Target, a biotin/lipoyl attachment domain-containing protein from unclassified Candidatus Arthromitus: MKVYRIKVNGKVYEVEVELVENKDGNLTETPNKESHVPNVIERDKSEGNGENVKAPMQGSILSIKVSKGDRVLKGDTLLVLEAMKMENEILAPVSGMVSDIFVSEGKSVNNEDVLLVIS
Starting binder, a nanobody of 120 residues: QVQLVESGGGLVQPGGSLRLSCAASGFTSDYYQWSWVRQAPGEGFEWVSSIFWDGRIRDGDSAKGRFTTSRDDAKNTLYLQMSNLQPEDTGVYYCATLGLTPDYGNYFSWGQGTQVTVSS

Co-folded model of the target and the binder:
């Protein structure tokens, strides 16, 4: 069972999808391969929201290491989340540009809250 | 999905030693930080130590000089060797991972904990 990110009407959702057999199972897997992007193929066409970076647990924002407009590489530290008295570095899941930041230092967050967007 | 199972806790006298284990399964190659955290009765959590994907170890104040964190990559197991235990070390010890996966992004998981009691 896989979890996909799907954008509907400008809003990104994560859904759990069960594979269903149908006649299109291998429709056009041409050698071009491509690789579809890491997220769901469904709607990834140059949408302005980009990739949401979510809090992996409840905690408080201890520091933010990036600013809107910064370019980051996958694996770069974006911010530090304090939870369970640990400093937890939240890493960029993809390379790109920080297009929006929704949190500030000192703010409490819940699991799955969107912290920032990379596009 | 990462699953973490702690073991090795128990009752020990002051000055004694215990070795805790945390066995991991699932997306263990995705983690970049693997930690021990403890919680004393009636208190908040306290960070004990962390080991990183590159082998660096960072210890919290309570662990320095007494506790040693290590891992066995072949067994996907994190260890905490505790020595010279004192009553204030009593608590539930949890292991936790922070990882990065293509499907979930940053991912935090922790186990059920193992009880350590230091009492004469």
């Amino acid at each position: 069972m896989k979890v996909y990110r799907i954008k509907v009407n400008g809003k990104v959702y994560e859904v759990e999808v069960e594979l269903v057999e149908n006649k299109d199972g291998n429709l056009t897997e041409t050698p071009n391969k491509e690789s579809h992007v890491p997220n769901v193929i469904e709607r990834d066409k140059s949408e302005g929201n980009g990739e949401n970076v979510k809090a992996p647990m409840q905690g408080s924002i201890l520091s933010i290491k990036v600013s809107k407009g910064d370019r980051v590489l996958k694996g770069d530290t974006l911010l530090v989340l304090e939870a369970m008295k640990m400093e937890n570095e939240i890493l960029a899941p993809v390379s790109g540009m920080v297009s929006d930041i929704f949190v500030s230092e000192g703010k409490s967050v819940n699991n799955e809250d969107v912290l920032l967007v990379i596009s | 999905q990462v699953q973490l199972v702690e073991s090795g806790g128990g009752l020990v006298q002051p000055g004694g030693s215990l070795r805790l284990s945390c066995a991991a399964s699932g997306f263990t190659s995705d983690y970049y930080q693997w930690s021990w955290v403890r919680q004393a009765p009636g208190e908040g959590f306290e960070w004990v130590s962390s080991i990183f994907w590159d082998g660096r170890i960072r210890d919290g104040d309570s662990a320095k000089g007494r506790f040693t964190t290590s891992r066995d990559d072949a067994k996907n197991t994190l260890y905490l060797q505790m020595s010279n235990l004192q009553p204030e070390d009593t608590g539930v010890y949890y292991c936790a991972t922070l990882g990065l996966t293509p499907d979930y992004g940053n991912y935090f998981s922790w186990g059920q904990g193992t009880q350590v009691t230091v009492s004469s």

The site on the target centers on a strand, M86 to L91, which runs into a loop at A92 and P93. Around it lie V53 on another strand and the loop residues P56, M57, G75, T77, M84 and K85. Domains of this family typically carry their cofactor on the lysine of a Met-Lys-Met motif, here K85. The patch mixes oily side chains (methionines, L91, I90, the prolines) with acidic ones (E87 and E89), and the strand's backbone offers polar groups as well.

The starting binder meets this patch with CDR1, CDR3 and framework residues. In CDR1, Y32 hydrogen-bonds to the backbone of E89 and rests against L91. In CDR3, N106 hydrogen-bonds to the backbone of L91, L98 lies against P56 and N88, L100 against L91 and P93, and F108 against P56, M57 and M86. The binder's framework residues V37, F45, W47 and W110 cover the target's M84 and M86.

All structures and outcomes here are computed: a model predicts each interface and scores it, and nothing has been measured. Residue numbers run straight along each chain, not in an antibody scheme.

## F108->L

What happens when F108, near the end of CDR3, gives up its aromatic ring for the smaller leucine?

The design scores above the start, a predicted gain, and L108 is carried forward. Contacts at the position itself shrink: F108 touches P56, M57 and M86, while L108 keeps only M57. The binder shifts, though, so Y31 now meets G75 and L100 reaches K74, while Y32 loses L91. Perhaps the smaller side chain lets the binder settle differently; the contacts alone don't settle it.

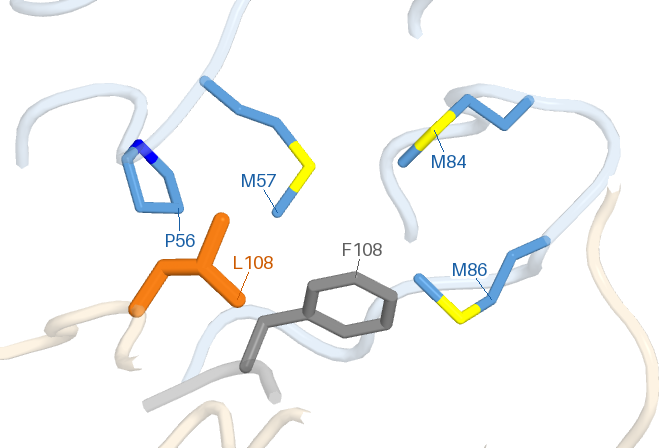
F108->L beside the target's P56, M57, M84 and M86, with the old side chain in gray, the new one in orange and the target's residues in blue. In every panel, a dashed line is a polar contact in that particular model; a bond that most other predictions lack is treated as absent in the text.

## L100->F

L100 sits in the middle of CDR3. Can a larger, aromatic side chain take its place?

This design scores far below the best design so far, so L100 stays. The leucine lies against K74, L91, A92 and P93. With F100 the model finds no interface it trusts, so there are no new contacts to read. A plausible reason is size: the ring may be too bulky for a place that leucine fills.

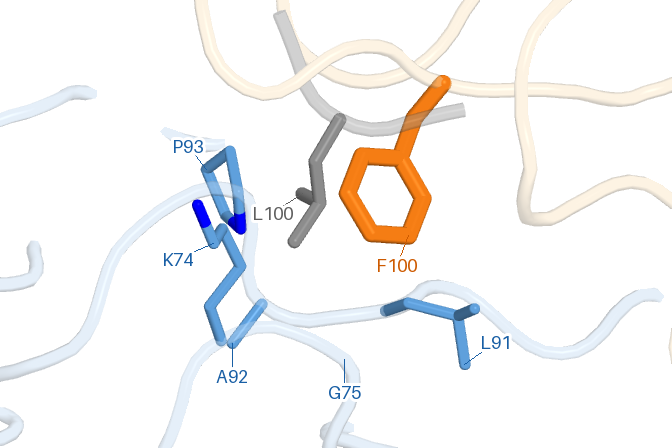
L100->F, with the target's K74, G75, L91, A92 and P93.

## Y31->F + L100->D

Now two swaps together: Y31 in CDR1 loses its hydroxyl, and L100 becomes a short, charged aspartate. Does the pair help?

It brings a large predicted loss, and neither swap is kept. Before, Y31 touches G75 and L100 covers K74, L91, A92 and P93; afterwards the model has no dependable pose. Putting a charge against the oily L91, A92 and P93 is a likely problem, but the design cannot separate D100 from F31.

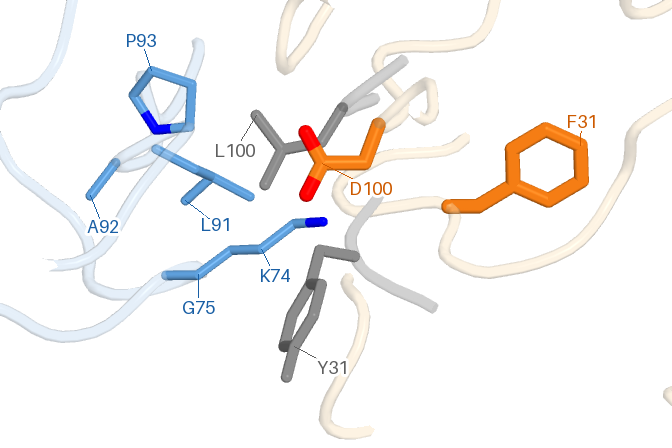
Y31->F + L100->D laid onto the earlier design's pose, near the target's K74, G75, L91, A92 and P93.

## Y31->I + F52->Y

Here CDR1 trades an aromatic for an aliphatic side chain at Y31, while F52 in CDR2 gains a hydroxyl. Better or worse?

Better: the design scores above the best design so far, and both swaps are carried forward. I31 loses the touch on G75 and finds no lasting partner. Y52 keeps F52's contact with E89 and adds a hydrogen bond to the backbone of E87, which its new hydroxyl makes possible. The binder also shifts: Y32 regains L91 and its hydrogen bond to the backbone of E89, Q33 hydrogen-bonds to N88, and L100 leaves K74. That added polar contact probably helps, though the two swaps came together.

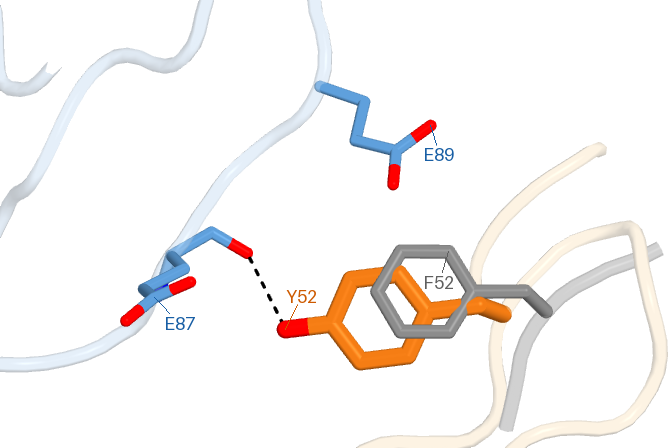
F52->Y, with the target's E87 and E89.

## Y52->F

What if the hydroxyl at position 52 is taken away again, with everything else left alone?

The design scores far below the best design so far, and Y52 stays. F52 still lies against E89, but the hydrogen bond to the backbone of E87 is gone, and W53 in CDR2 loses its own hydrogen bond to E89. Since this is a single swap, it isolates the value of tyrosine in this background. The likely reason is polarity: phenylalanine has the ring but cannot make the hydrogen bond.

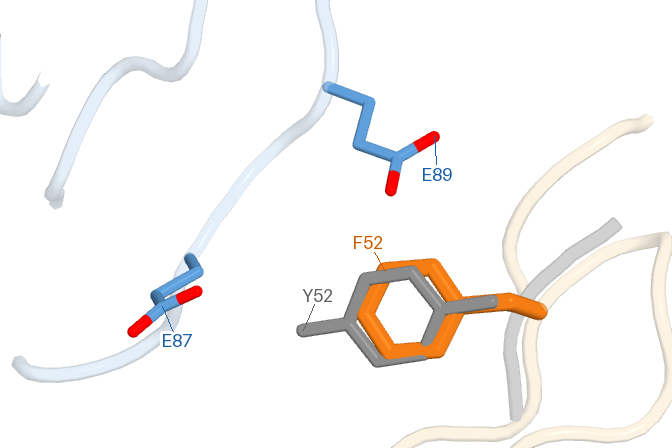
Y52->F, with the target's E87 and E89.

## W53->Y + N106->Y

Two tyrosines enter, one for W53 in CDR2 and one for N106 in CDR3. Do they improve the fit?

The result is a large predicted loss, so both originals remain. Yet the new residues are far from idle. Y53 gives up the hydrogen bond to E89 but makes one to the backbone of G75 and touches L91. Y106 keeps N106's hydrogen bond to the backbone of L91 and its contacts with P56 and I90, and adds V53. Elsewhere, Y52 loses its hydrogen bond to the backbone of E87 and L98 loses M57. Those losses may outweigh the gains, but which swap is to blame stays open.

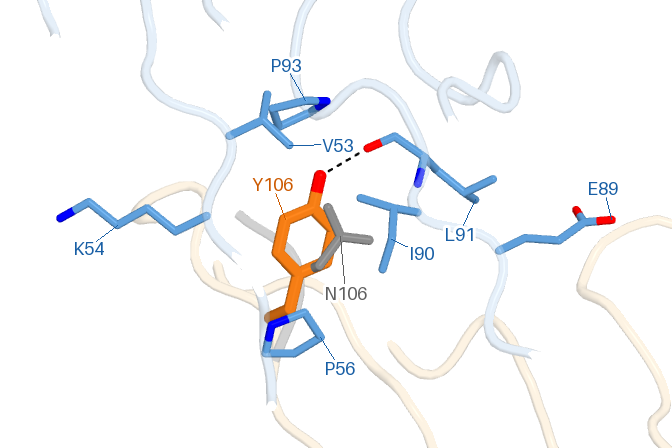
N106->Y among the target's V53, K54, P56, E89, I90, L91 and P93.

## Y32->M + S35->G

In CDR1, Y32 becomes a flexible, oily methionine and S35 shrinks to glycine. Can the design absorb both?

It scores far below the best design so far, and neither swap is kept. M32 still touches L91 but cannot replace tyrosine's hydrogen bond to the backbone of E89. S35 had only grazed M86, and G35 has no lasting contact. The binder shifts, and Q33 loses its hydrogen bonds to the backbones of E87 and E89. E46 in the framework gains a salt bridge with K85, evidently not enough. Lost polar contacts are the likeliest cause, shared between the two swaps.

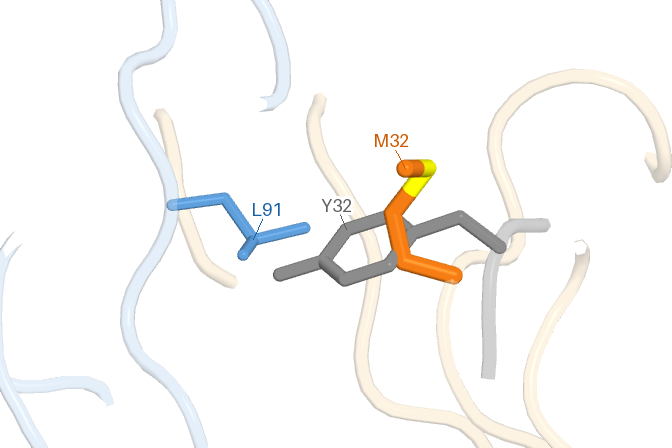
Y32->M, with the old binder laid onto the new pose, near the target's L91.

## L100->Y

At position 100, can a tyrosine do leucine's job and bring a hydroxyl too?

No: the predicted loss is large, and L100 stays. The hydroxyl does find a partner, as Y100 hydrogen-bonds to E51. But it holds on only to P93, where L100 had also covered L91 and A92. Meanwhile N106 loses its hydrogen bond to the backbone of L91 and its contact with I90, and W53 loses its hydrogen bond to E89. The larger, more polar side chain probably disturbs its neighbors more than its one new bond repays.

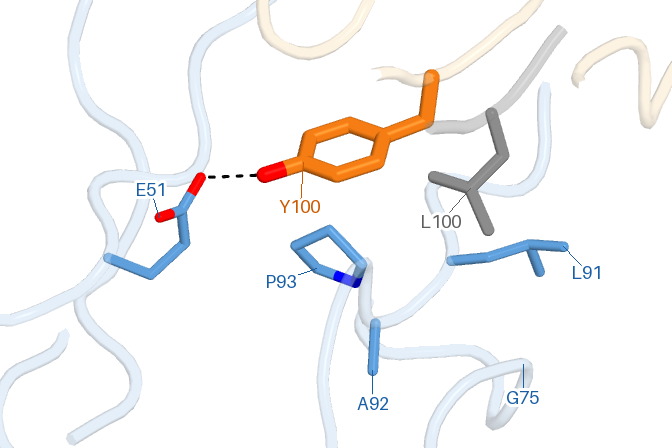
L100->Y among the target's E51, G75, L91, A92 and P93.

## Y52->F + L108->F

Both positions return to the phenylalanines of the starting binder, in CDR2 and CDR3. Is the combination competitive?

It scores below the best design so far, and Y52 and L108 stay. F108 gathers more contacts than L108, adding P56, M84 and M86 to M57. F52, however, lacks the hydrogen bond to the backbone of E87, and the hydrogen bonds from Q33 to N88 and from W53 to E89 vanish too. The lost polar contacts seem to matter more than the added oily ones.

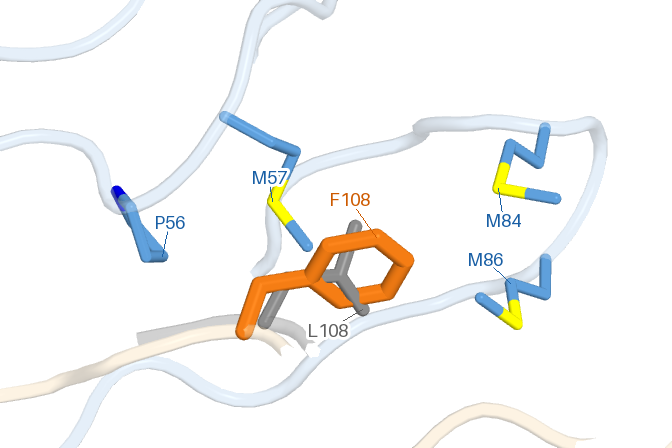
L108->F, with the old binder laid onto the new pose, beside the target's P56, M57, M84 and M86.

## S50->F + L98->Q

A small serine in CDR2 becomes a bulky aromatic, and an oily leucine in CDR3 becomes polar glutamine. What does the model make of it?

A large predicted loss, so S50 and L98 stay. S50 only skims M86, whereas L98 lies against P56, M57 and N88. With both swaps, no trustworthy interface emerges. Glutamine's polarity probably suits P56 and M57 poorly, but F50's bulk may be equally at fault.

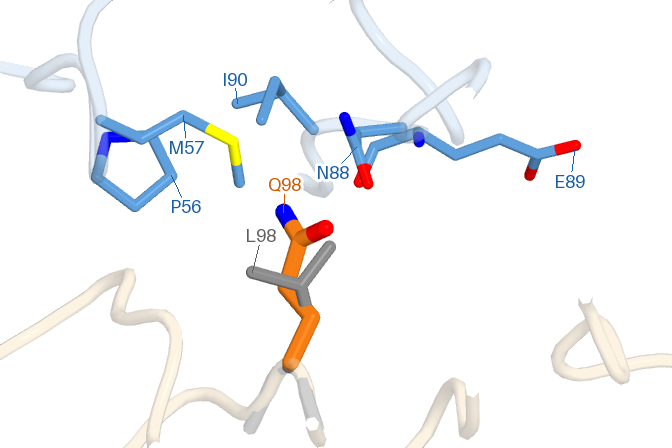
L98->Q laid onto the earlier design's pose, near the target's P56, M57, N88, E89 and I90.

## L98->P + G105->D

Both swaps fall in CDR3: L98 becomes a smaller, stiffer proline, and G105 gains a negative charge. Does the loop tolerate them?

The design scores far below the best design so far, and neither is kept. Before the swaps, L98 covers P56, M57 and N88, while G105 lightly touches P93. Afterwards the predicted interface is too uncertain to interpret. Proline offers less oily surface than leucine, which may contribute, but D105 could matter just as much.

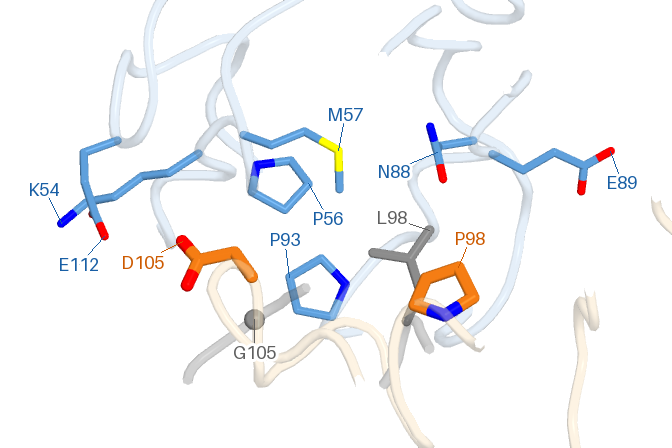
L98->P + G105->D, with the target's K54, P56, M57, N88, E89, P93 and E112.

## L108->F

With Y52 left in place, does restoring the ring at position 108 alone pay off?

It doesn't; the design scores below the best design so far, and L108 stays. F108 touches P56, M57, M84 and M86, while L108 touches only M57, so the contact list points the wrong way. The ring's extra size may carry a cost that contacts don't show. Leucine is now preferred in both backgrounds where this swap was tested alone.

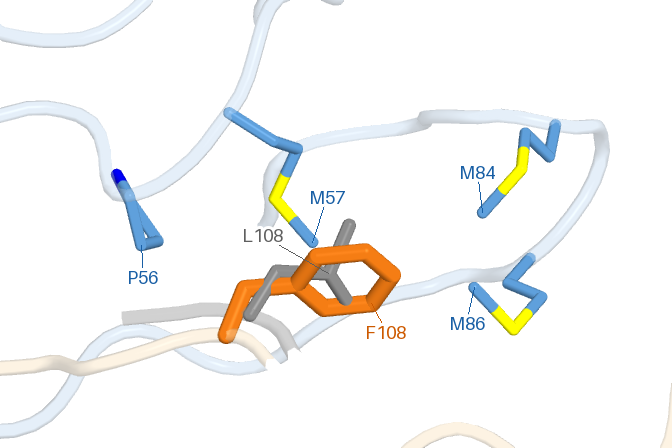
L108->F, with the old binder laid onto the new pose, beside the target's P56, M57, M84 and M86.

## S35->M + P102->H

S35 in CDR1 grows into a long, oily methionine, and P102 in CDR3 becomes a polar histidine. A useful pair?

The predicted loss is large, and both originals stay. M35 does settle firmly against M86, which S35 only grazed. H102 gives up P102's contact with K74 for a faint touch on E51 and V94. Q33 also loses its hydrogen bonds to the backbones of E87 and E89. Methionine's size may push on the surrounding contacts, though histidine could share the blame.

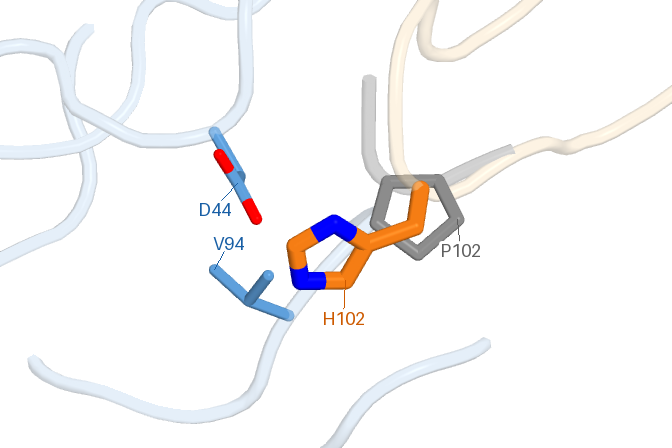
P102->H, with the old binder laid onto the new pose, near the target's D44 and V94.

## L98->F + T101->R

In CDR3, L98 becomes aromatic and T101 becomes a long, positively charged arginine. Does the larger pair hold on better?

The design scores below the best design so far, so neither swap is kept. F98 touches the same P56, M57 and N88 as leucine, and R101, like T101, only brushes P93. What changes is next door: Q33 loses its hydrogen bonds to the backbones of E87 and E89. Added bulk may be the cause, but it could come from either swap.

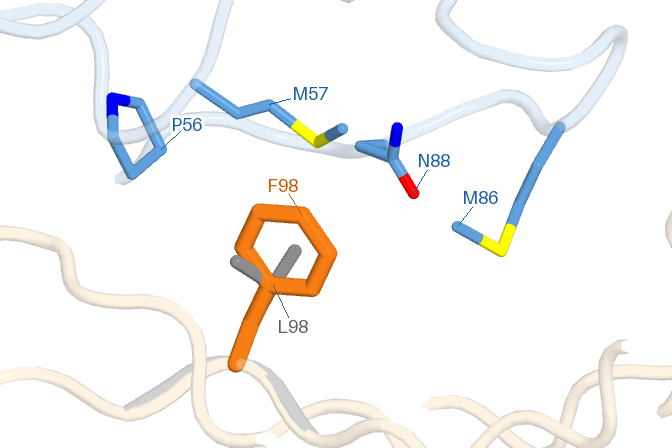
L98->F, with the old binder laid onto the new pose, near the target's P56, M57, M86 and N88.

## T101->S + Y104->L

Two more CDR3 positions change: T101 loses a methyl group, and Y104 trades its ring for a leucine. Can such swaps matter?

They bring a predicted gain over the best design so far, and both are carried forward. T101's light touch on P93 disappears with S101, and position 104 has no lasting target contact before or after. The contacts therefore don't explain the gain, nor do they show which swap earns it.

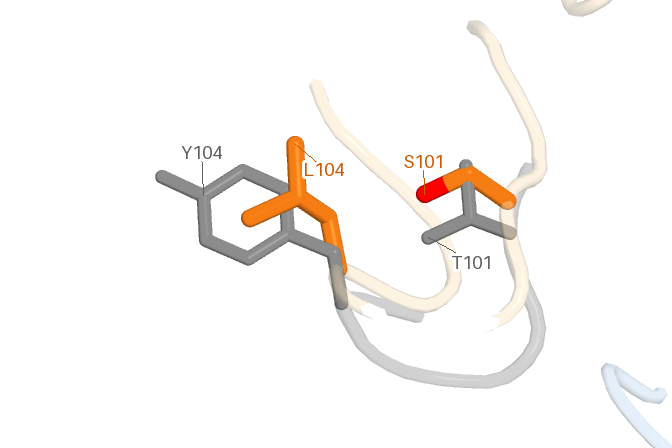
T101->S + Y104->L, with the old binder laid onto the new pose and no target residue close enough to be drawn.

## W53->Y + R56->Y

Two CDR2 residues, W53 and R56, both become tyrosine. Can its hydroxyl stand in for what they do?

The design scores below the best design so far, and W53 and R56 stay. W53 hydrogen-bonds to E89, and R56 forms a salt bridge with the same residue; neither tyrosine finds a steady partner. Losing arginine's positive charge near an acidic residue is a likely cost, though the pair leaves each swap's share unknown.

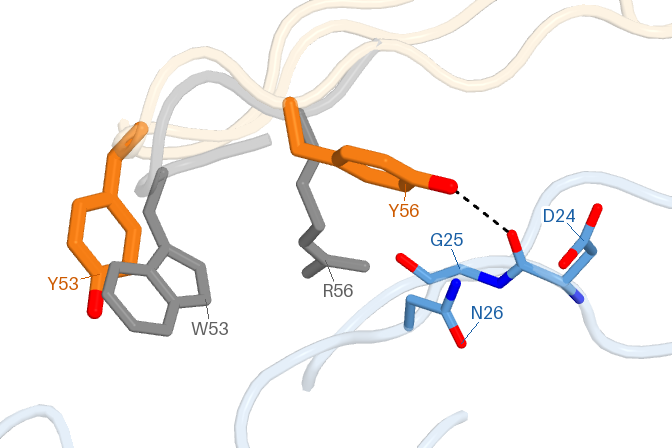
W53->Y + R56->Y, with the old binder laid onto the new pose, near the target's D24, G25 and N26.

## L98->F + G105->R

Phenylalanine is back at position 98, now with a positively charged arginine for G105. Does this CDR3 pairing work?

It scores far below the best design so far, and L98 and G105 stay. Leucine's contacts with P56, M57 and N88, and glycine's slight one with P93, give way to a pose the model does not trust. Two small or medium side chains become much larger ones, so crowding is a reasonable suspicion, with no way to divide it between them.

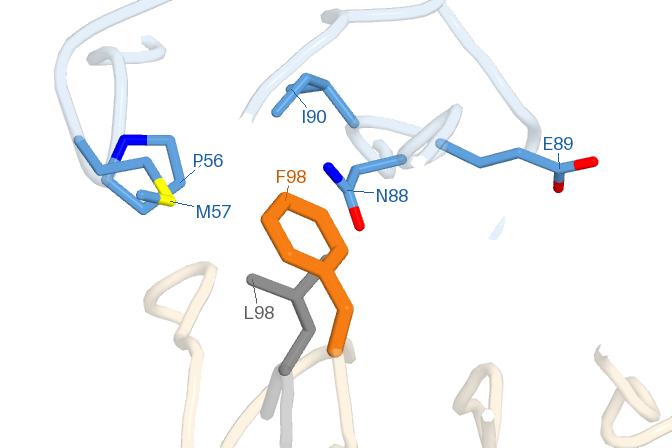
L98->F near the target's P56, M57, N88, E89 and I90.

## S35->L + S50->E

Finally, S35 in CDR1 turns oily and S50 in CDR2 turns acidic. Does either chemistry suit the strand nearby?

Together they give a large predicted loss, and both serines stay. L35 only grazes M86 and N88, and E50 comes lightly near E87. R58 gains a contact with E87, but W53 loses its hydrogen bond to E89. Placing E50 near the like-charged E87 is probably unfavorable, though L35 may contribute.

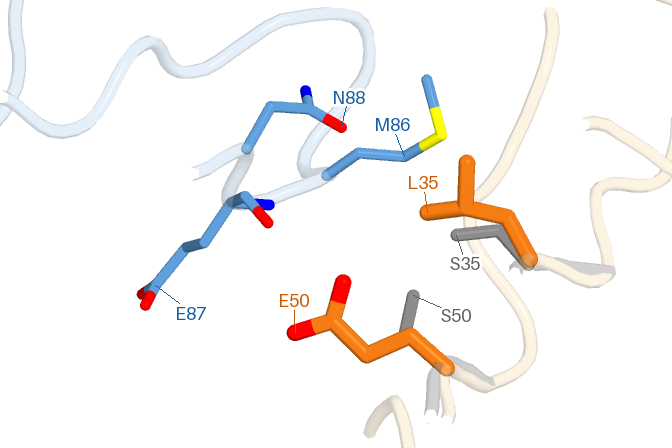
S35->L + S50->E, with the target's M86, E87 and N88.

## The final design

The overall best is the design that took in T101->S + Y104->L, on top of F108->L and Y31->I + F52->Y. It scores far above the start, and the model is confident in its interface.

Final binder: QVQLVESGGGLVQPGGSLRLSCAASGFTSDIYQWSWVRQAPGEGFEWVSSIYWDGRIRDGDSAKGRFTTSRDDAKNTLYLQMSNLQPEDTGVYYCATLGLSPDLGNYLSWGQGTQVTVSS

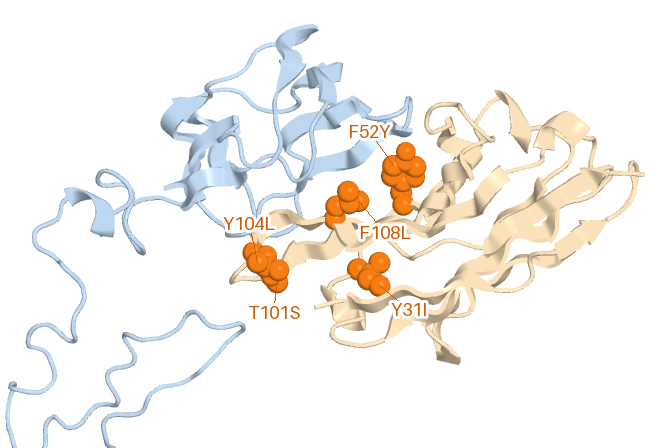
The whole final complex, target in pale blue and binder in pale orange, with the side chains that differ from the start as orange spheres.

## What this target wants from a binder

The predictions favor polar side chains along the strand from E87 to L91. Y52 has the clearest case: removing its hydroxyl alone costs a great deal. Y32, Q33 and N106 also hydrogen-bond to the strand's backbone, and designs that lose some of these bonds tend to score lower. Near the acidic E87 and E89, the predictions favor keeping R58 and R56, which form salt bridges, and W53, which hydrogen-bonds to E89. The evidence for R56 and W53 comes only from paired swaps, and R58 was never changed.

Beside L91 and P93, position 100 wants leucine: phenylalanine and tyrosine each fail alone, and aspartate fails in a pair. L98 suits P56, M57 and N88, and every replacement scores lower, though always with a second swap. Position 108 favors leucine over phenylalanine, despite fewer contacts.

More contact is thus not a reliable guide. The predictions advise against bulk at position 100, and more tentatively against enlarging S35 or S50, or putting a charge at G105. Positions 101 and 104, which barely meet the target, can still shift the score, for reasons the contacts leave open.